The starting design was an antibody Fv set against a MutT/nudix family protein from the Terrabacteria group.

Target sequence: MIKCVCLVEEKDNKLLLVQVRHRNKYYFPGGKIDESESYVVALQRELKEELQLDLTTHELEFIGTVVGEAYPQHDTLTELNGYRTTRFIDWSQIHTDNEITDIQWFDIEDTTYIAPAVITWIDNFLKEE

Starting design: VH: QVQLVQSGAEVKKPGASVKVSCKAFGYSFTTHSIHWVRQAPGQGLEWVGWIFPFYGKAKYAQKFQGRVTMTRDTSISTAYMELSRLRSDDTAVYYCARFFNGAVEGSEDVWGQGTMVTVSS VL: DIQMTQSPSSVSASVGDRVTIACRASQDIVDYLNWYQQRPGKAPQLLIYAADNLASGVPSRFSGSGSGTDFTLTINSLQPEDFATYYCQQSFSLRYTFGGGTKLEIK

Folding the sequences together gives this model.
Amino acid sequence: MIKCVCLVEEKDNKLLLVQVRHRNKYYFPGGKIDESESYVVALQRELKEELQLDLTTHELEFIGTVVGEAYPQHDTLTELNGYRTTRFIDWSQIHTDNEITDIQWFDIEDTTYIAPAVITWIDNFLKEE
Amino acid sequence: QVQLVQSGAEVKKPGASVKVSCKAFGYSFTTHSIHWVRQAPGQGLEWVGWIFPFYGKAKYAQKFQGRVTMTRDTSISTAYMELSRLRSDDTAVYYCARFFNGAVEGSEDVWGQGTMVTVSS
Amino acid sequence: DIQMTQSPSSVSASVGDRVTIACRASQDIVDYLNWYQQRPGKAPQLLIYAADNLASGVPSRFSGSGSGTDFTLTINSLQPEDFATYYCQQSFSLRYTFGGGTKLEIK
């Protein structure tokens, strides 16, 4: 089980996802929680490292958790702890680097390039029951 | 402080419905799921379901599927559980609870005071 | 739904005793196992989360262990206030379930 934190940006039935190292599937910005840090501090750290976003911890609000298949790992589960931000972010101005190779908005109805745990998030929270 | 306050006791006839409210105080309402747990007299705890207030999505225990609806009104920080087609074995204390969540700083387990629902002819 | 089986259903013990309570899940739930204490006439209270973490304010005489399907709650040096009913509860699935409970009674 890999315990993770992630930023969930949703607009007009789309999710903001990142590609790491040109991998085939996209997932939420975020990462693993280090042993000695709180969840929200881990997300703050990951967003600064990956996307150069300087968010304060009170600008990050927990919105849900799912357990799904890890990616790119196989035969491993991940716990995704999702947060929203109260800060407006202009995603068109976010600079990618060698690790983050793309940032895109993905329609929740087309999961072809969406990582399994993100699909679990969509099914649990964003689709009609 | 963090507190969940439930609506008062209800006496219902078989076939009726009951709607129990749970008002949250002292925290940002959308940061925790609200769970409903019941306990029949002299019996153990039984999980009924949960709602996550941010999205308004609910999940129910299998045995209640089709008879229970959980909703919320975020403007007044209140969750609701409605149980329909009541029968005598639905007689129980119904608790709402905010369970501990490590993803939220300072999270604590908090239970409402319970609402007795009595179903009798 | 994941079935949670507690044993024993009741235990008689004396102040100062060491008591263990078992909980078994019908499938692997990793460490997503919580323990609750319920004193007569009161709402339940969280004792242990994620199998082995003490909740805030819980005395160190309580401990939890296990992973996968088999879990144990241990109370070292039982105190008068520990006579209550104890429930395990899984949070691995979106549909939570409680065990049947273990009533701890004074001998």

Binder residues carry the prefix H: (heavy chain) or L: (light chain) and are numbered sequentially along each chain; target residues have no prefix. All structures and outcomes here were predicted by computation and judged at the binding interface, not measured.

In CDR-H2, H:F52, H:F54 and H:Y55 gathered around I63 on a target strand, with H:Y55 also reaching the helix residues W121, F125 and L126. In CDR-H3, H:A103 sat among Y39, F62 and N81, its backbone hydrogen-bonded to Y83, while H:N101 and H:V104 also met F62. The light chain lay against M1, L77 and E79, and salt bridges joined L:D31 to K3 and H:K59 to E129. Each variant was made from, and compared with, the best design so far, called the parent.

## Variant 1: H:A103L

The replacement H:A103L scored far below the parent. Alanine had fitted against Y39, F62 and N81, but with leucine the binder could not be placed reliably. The branched side chain was probably too large for that space.

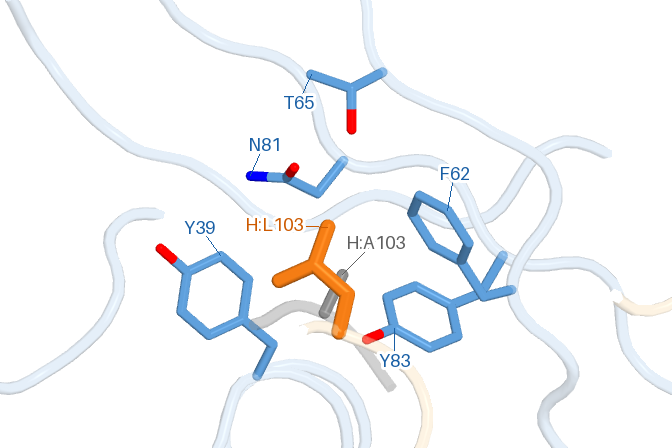
H:A103L beside target Y39, F62, N81 and Y83, with the old side chain in gray, the new one in orange and target residues in blue. Here and below, any dashes link polar atoms that lie close in one sampled model; a bond that most other predictions lack is treated as absent in the text.

## Variant 2: H:S33E and H:F54Y

Together, H:S33E and H:F54Y were predicted to boost binding greatly, and both were carried forward. Neither serine nor glutamate at H:33, in CDR-H1, kept a consistent contact with the target. H:Y54 lay against I63 and R84 as the phenylalanine had, while H:N101 eased away from F62. The added hydroxyl may suit the polar surroundings of R84, but the contacts did not explain so large a gain, and neither replacement was tested alone.

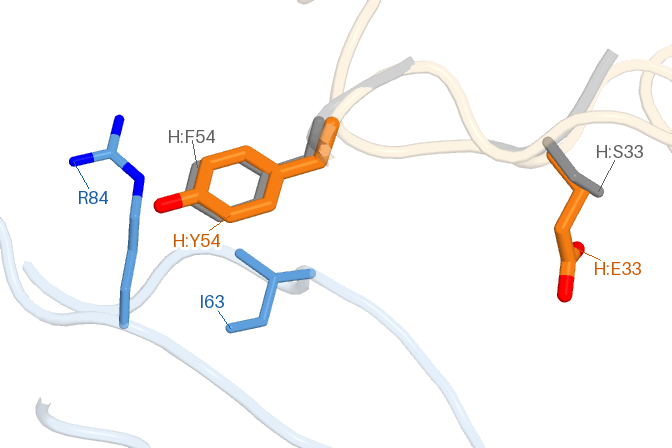
H:F54Y and H:S33E, shown with target I63 and R84.

## Variant 3: H:V104P

Computed binding went down sharply with H:V104P. Valine had given F62 a hydrophobic partner, whereas the proline variant had no dependable binding arrangement. Proline restricts the backbone and removes its amide hydrogen, which may have distorted the loop next to H:A103.

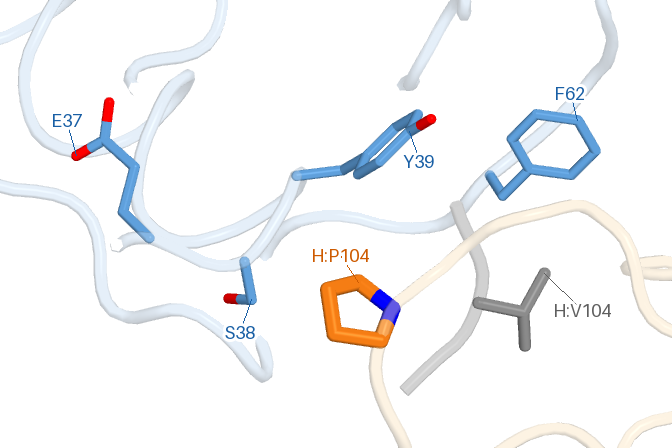
H:V104P laid onto the parent's pose, near target E37, S38, Y39 and F62.

## Variant 4: H:A103Y

H:A103Y made a much poorer predicted binder. The prediction settled on no clear placement, so nothing could be compared with alanine's contacts to Y39, F62, N81 and Y83. As with leucine, crowding seemed likely: a whole aromatic ring now needed room where a methyl group had sat.

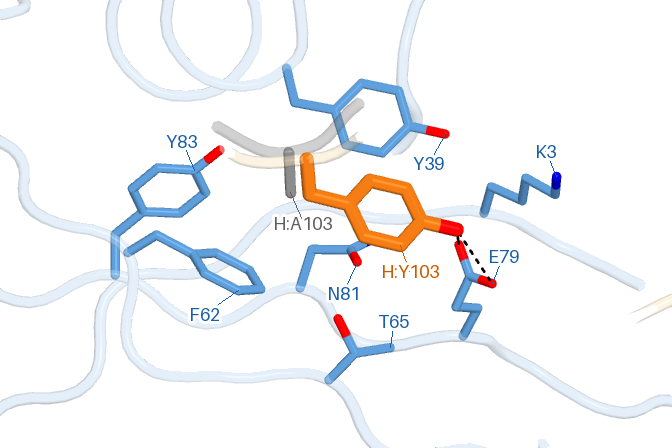
H:A103Y among target residues including Y39, F62, E79, N81 and Y83.

## Variant 5: H:A103M

With H:A103M, the design was expected to be a far weaker binder. Alanine's defined seat by Y39, F62 and N81 again gave way to an uncertain pose. Methionine is unbranched and flexible, so the result suggested that added size mattered here more than any particular shape.

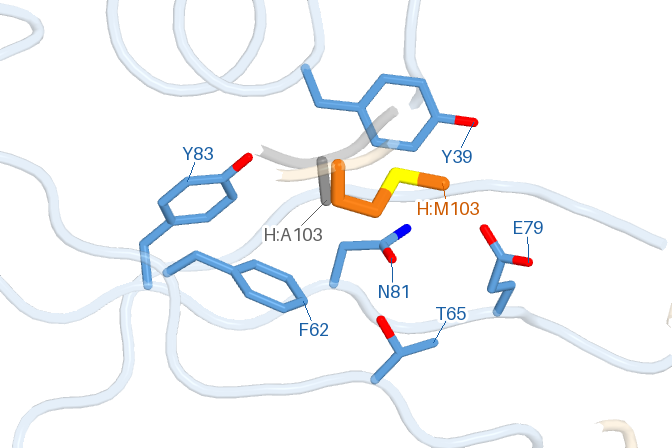
H:A103M with target Y39, F62, T65, N81 and Y83.

## Variant 6: H:N101R

H:N101R was predicted to diminish binding substantially. Asparagine had only grazed F62, while arginine rested against it and hydrogen-bonded to T65. Elsewhere, H:W50 gained contact with F125 and L:Y32 with V67, but H:F52 left G64, and H:Y55 lost the packing and hydrogen bond it made with E10 in the parent. Accommodating the long, charged side chain may have cost more in CDR-H2 than it gained locally.

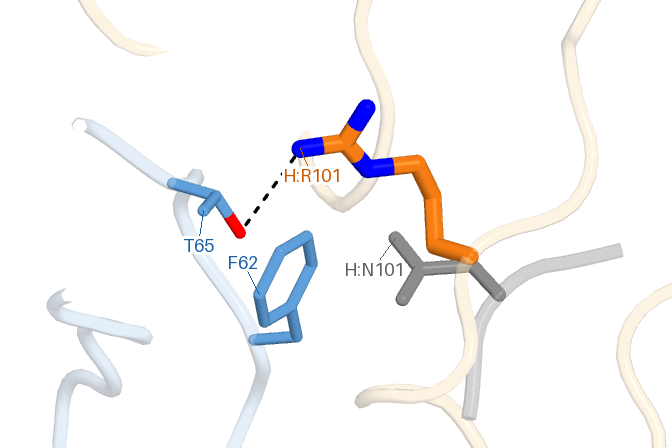
H:N101R beside target F62 and T65.

## Variant 7: H:F52L and H:A103P

The pair H:F52L and H:A103P scored far below the parent. H:L52 kept I63 but exchanged F62 and G64 for F125, and H:P103 retained all of alanine's contacts. H:W50 also reached F125, H:K57 traded its hydrogen bond to the K127 backbone for a salt bridge with E128, and H:Y55 lost E10. A looser hold on the strand or a strained CDR-H3 could have been responsible, but the two effects could not be separated.

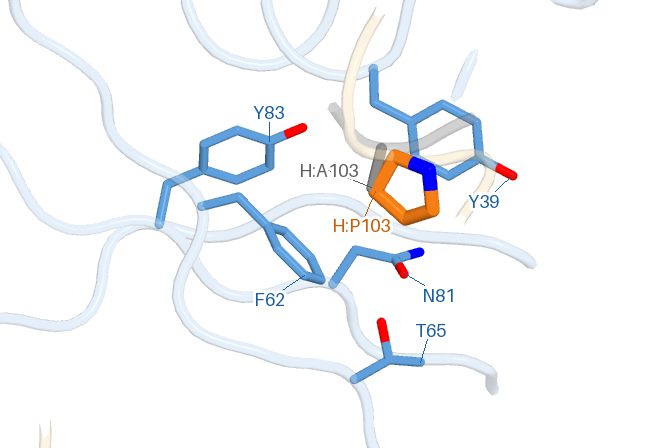
H:A103P surrounded by target Y39, F62, N81 and Y83.

## Variant 8: H:Y54L

Computed binding went down with H:Y54L. Tyrosine had spanned I63 and R84; leucine met only R84, and the binder shifted on the target. H:F52 lost G64 and H:Y55 lost E10, while H:W50 and H:K57 gained contacts along F125 to K127. A broad aromatic ring appeared better able to bridge the two strand residues and hold the loop in place.

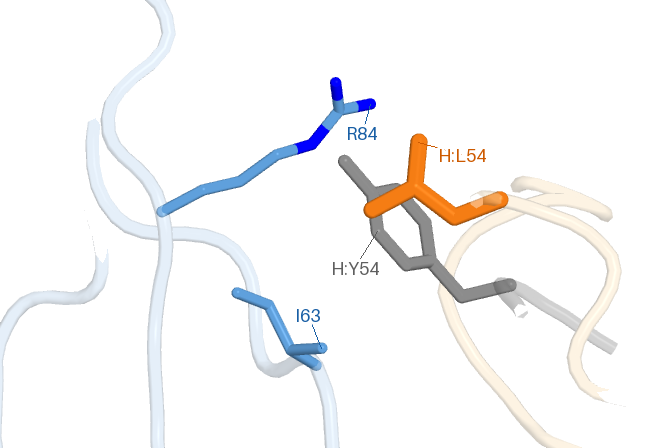
H:Y54L next to target I63 and R84.

## Variant 9: L:D31S

L:D31S scored about level with the parent and was not kept. In this parent, the CDR-L1 aspartate only brushed K3, and serine made no lasting target contact. A salt bridge between H:K59 and E129 reappeared. The charge at L:31 seemed to contribute little, though that distant bridge could have offset a small loss.

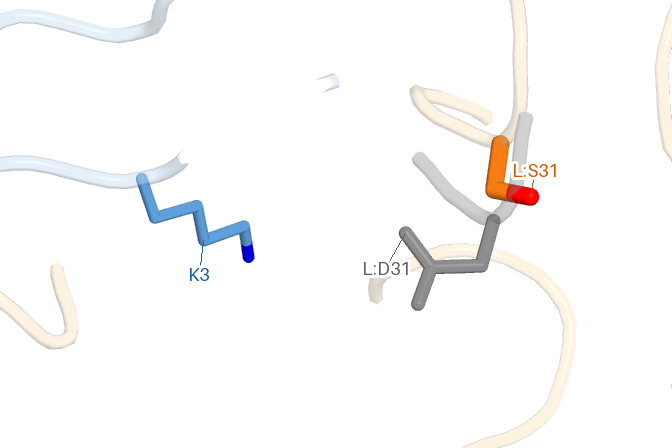
L:D31S and target K3.

## Variant 10: H:G102P

H:G102P gave a better predicted binder, which became the parent. Glycine had scarcely reached Y39, whereas the proline ring lay against this helix residue. H:T31 also gained contact with E61. Proline probably helped by offering the aromatic ring a nonpolar surface, and it may have steadied a flexible part of CDR-H3.

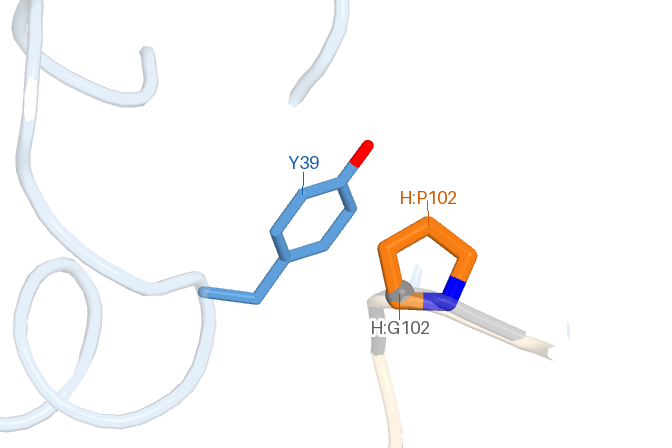
H:G102P beside target Y39.

## Variant 11: H:A103P and H:V104L

Combining H:A103P with H:V104L was predicted to diminish binding severely. Both original residues had touched F62, with alanine also engaging Y39, N81 and Y83, but the variant could not be positioned with confidence. Consecutive prolines followed by a larger side chain may have spoiled the loop's fit, though neither replacement could be blamed individually.

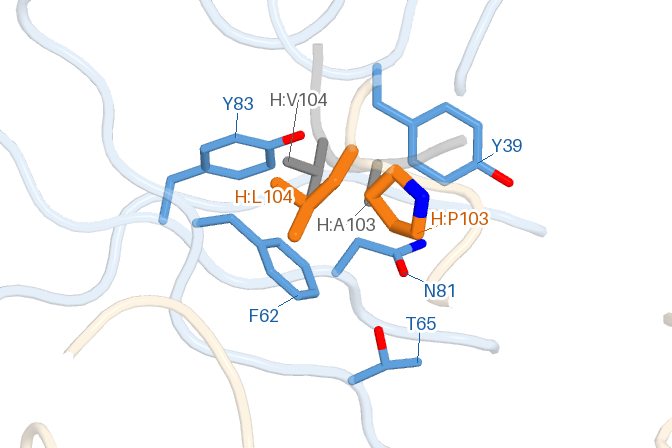
H:A103P and H:V104L with target Y39, F62, N81 and Y83.

## Variant 12: H:F52N

Computed binding went up with H:F52N, and the replacement was carried forward. In this parent, phenylalanine had lain against G64 and F125. Asparagine kept the F125 contact and hydrogen-bonded to the backbone of I63. H:Y55 gained a hydrogen bond to W121, while L:F92 lost a contact with M1. The strand's backbone apparently offered a polar partner that a small amide could use and that phenylalanine or leucine could not.

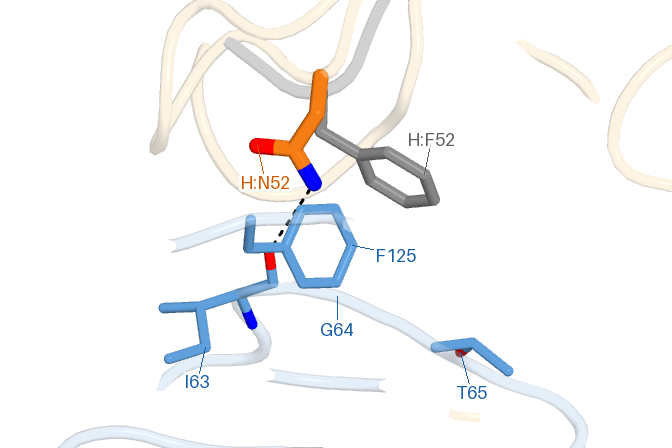
H:F52N near target I63, G64, T65 and F125.

## Variant 13: H:N101F and L:F92L

The variant carrying H:N101F and L:F92L was expected to be a weaker binder. H:F101 pressed against F62 and T65, where asparagine had only skimmed F62. In CDR-L3, leucine gave up the contact with L77 and made just glancing ones with M1 and V67. Either that loss or the bulk at H:101 could have been the cause. As with arginine, more contact at H:101 came without a better prediction.

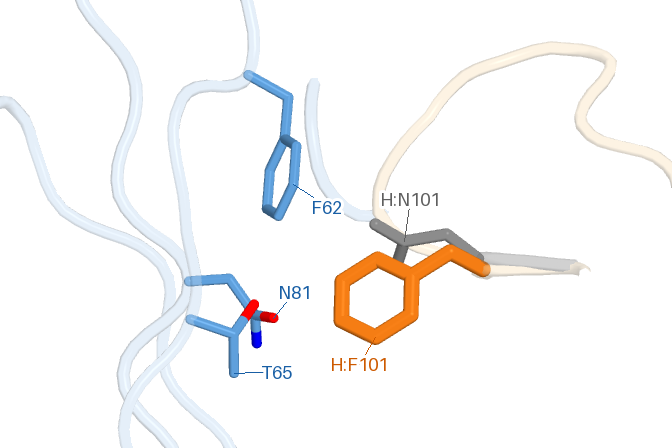
H:N101F alongside target F62, T65 and N81.

## Variant 14: H:A103L

Tried again on the current parent, H:A103L scored far below it. This time the pose was well defined: leucine touched Y39, F62 and N81 and kept the backbone hydrogen bond to Y83, just as alanine had. However, H:P102 came away from Y39. The larger side chain may have propped the loop off the surface, consistent with limited room at this position.

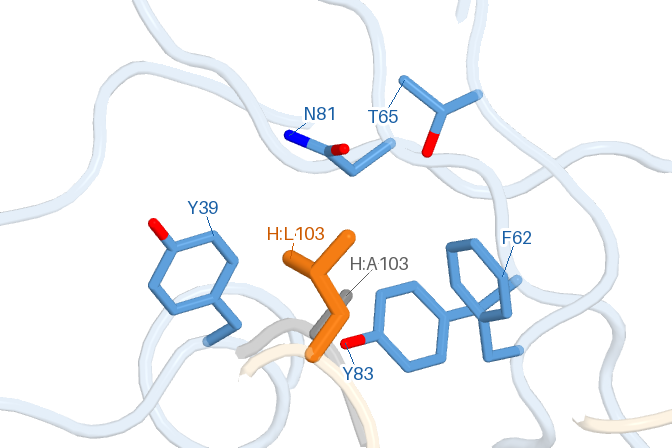
H:A103L amid target Y39, F62, T65, N81 and Y83.

## Variant 15: H:N101P and H:A103P

H:N101P with H:A103P produced a far poorer predicted binder. H:P101 lost even asparagine's light touch on F62, and H:P103 kept Y39, F62 and the bond to Y83 but lost N81. The H:K59 salt bridge to E129 returned. With H:P102 between them, the replacements made a run of three prolines, possibly too rigid to follow the target's surface; their separate effects remained unknown.

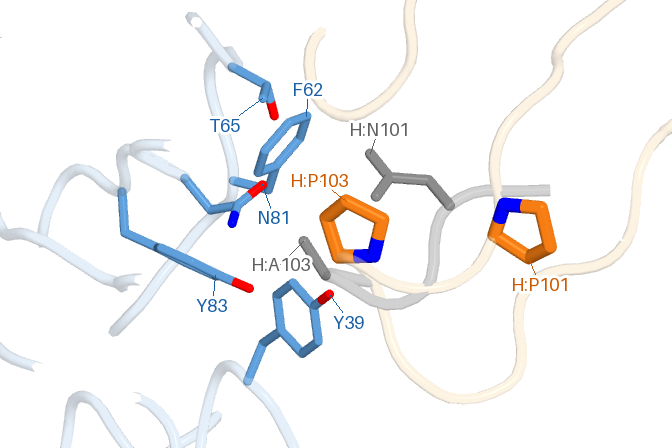
H:A103P and H:N101P with target Y39, F62, N81 and Y83.

## The best design

Variant 12 was the best overall. It carried H:S33E, H:F52N, H:F54Y and H:G102P, scored far above the starting design and had a confidently predicted interface.

Final design: VH: QVQLVQSGAEVKKPGASVKVSCKAFGYSFTTHEIHWVRQAPGQGLEWVGWINPYYGKAKYAQKFQGRVTMTRDTSISTAYMELSRLRSDDTAVYYCARFFNPAVEGSEDVWGQGTMVTVSS VL: DIQMTQSPSSVSASVGDRVTIACRASQDIVDYLNWYQQRPGKAPQLLIYAADNLASGVPSRFSGSGSGTDFTLTINSLQPEDFATYYCQQSFSLRYTFGGGTKLEIK

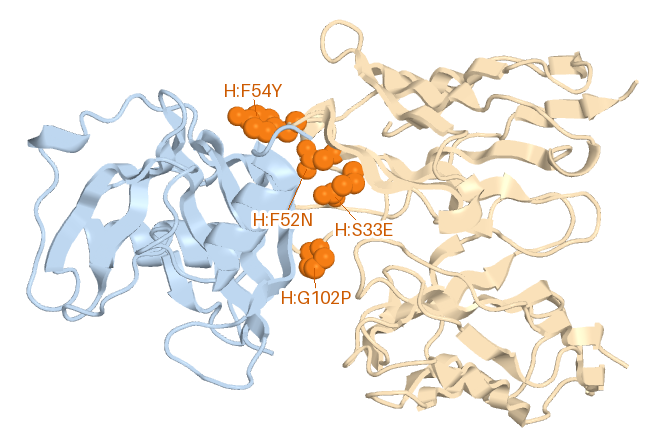
The whole final complex, with the target in pale blue, the binder in pale orange and the side chains that differ from the start as orange spheres.

## What this target wants

The predictions favored a binder that gripped the strand at F62 and I63 with two heavy-chain loops. In CDR-H2, they preferred a small amide at H:52 to hydrogen-bond with the I63 backbone, and an aromatic ring at H:54 to span I63 and R84. Tyrosine there arrived together with H:E33, so the credit stayed unassigned. H:Y55 packed against I63 and the nearby helix and hydrogen-bonded to E10 and W121; several poorer variants lost its E10 contact.

In CDR-H3, the favored pattern was proline at H:102 against Y39, a small alanine at H:103 among Y39, F62 and N81, and valine at H:104 on F62. H:K57, H:E105 and L:Y32 added hydrogen bonds to K127, S38 and E79, respectively, but were never varied. L:F92 covered L77, while the charge at L:31 appeared dispensable.

The predictions argued most consistently against larger side chains at H:103, and also against arginine at H:101, leucine at H:54 and proline at H:104. Proline at H:103 was never tested alone, but every pair containing it scored far below its parent. Added contacts did not pay when the neighboring loops lost their fit.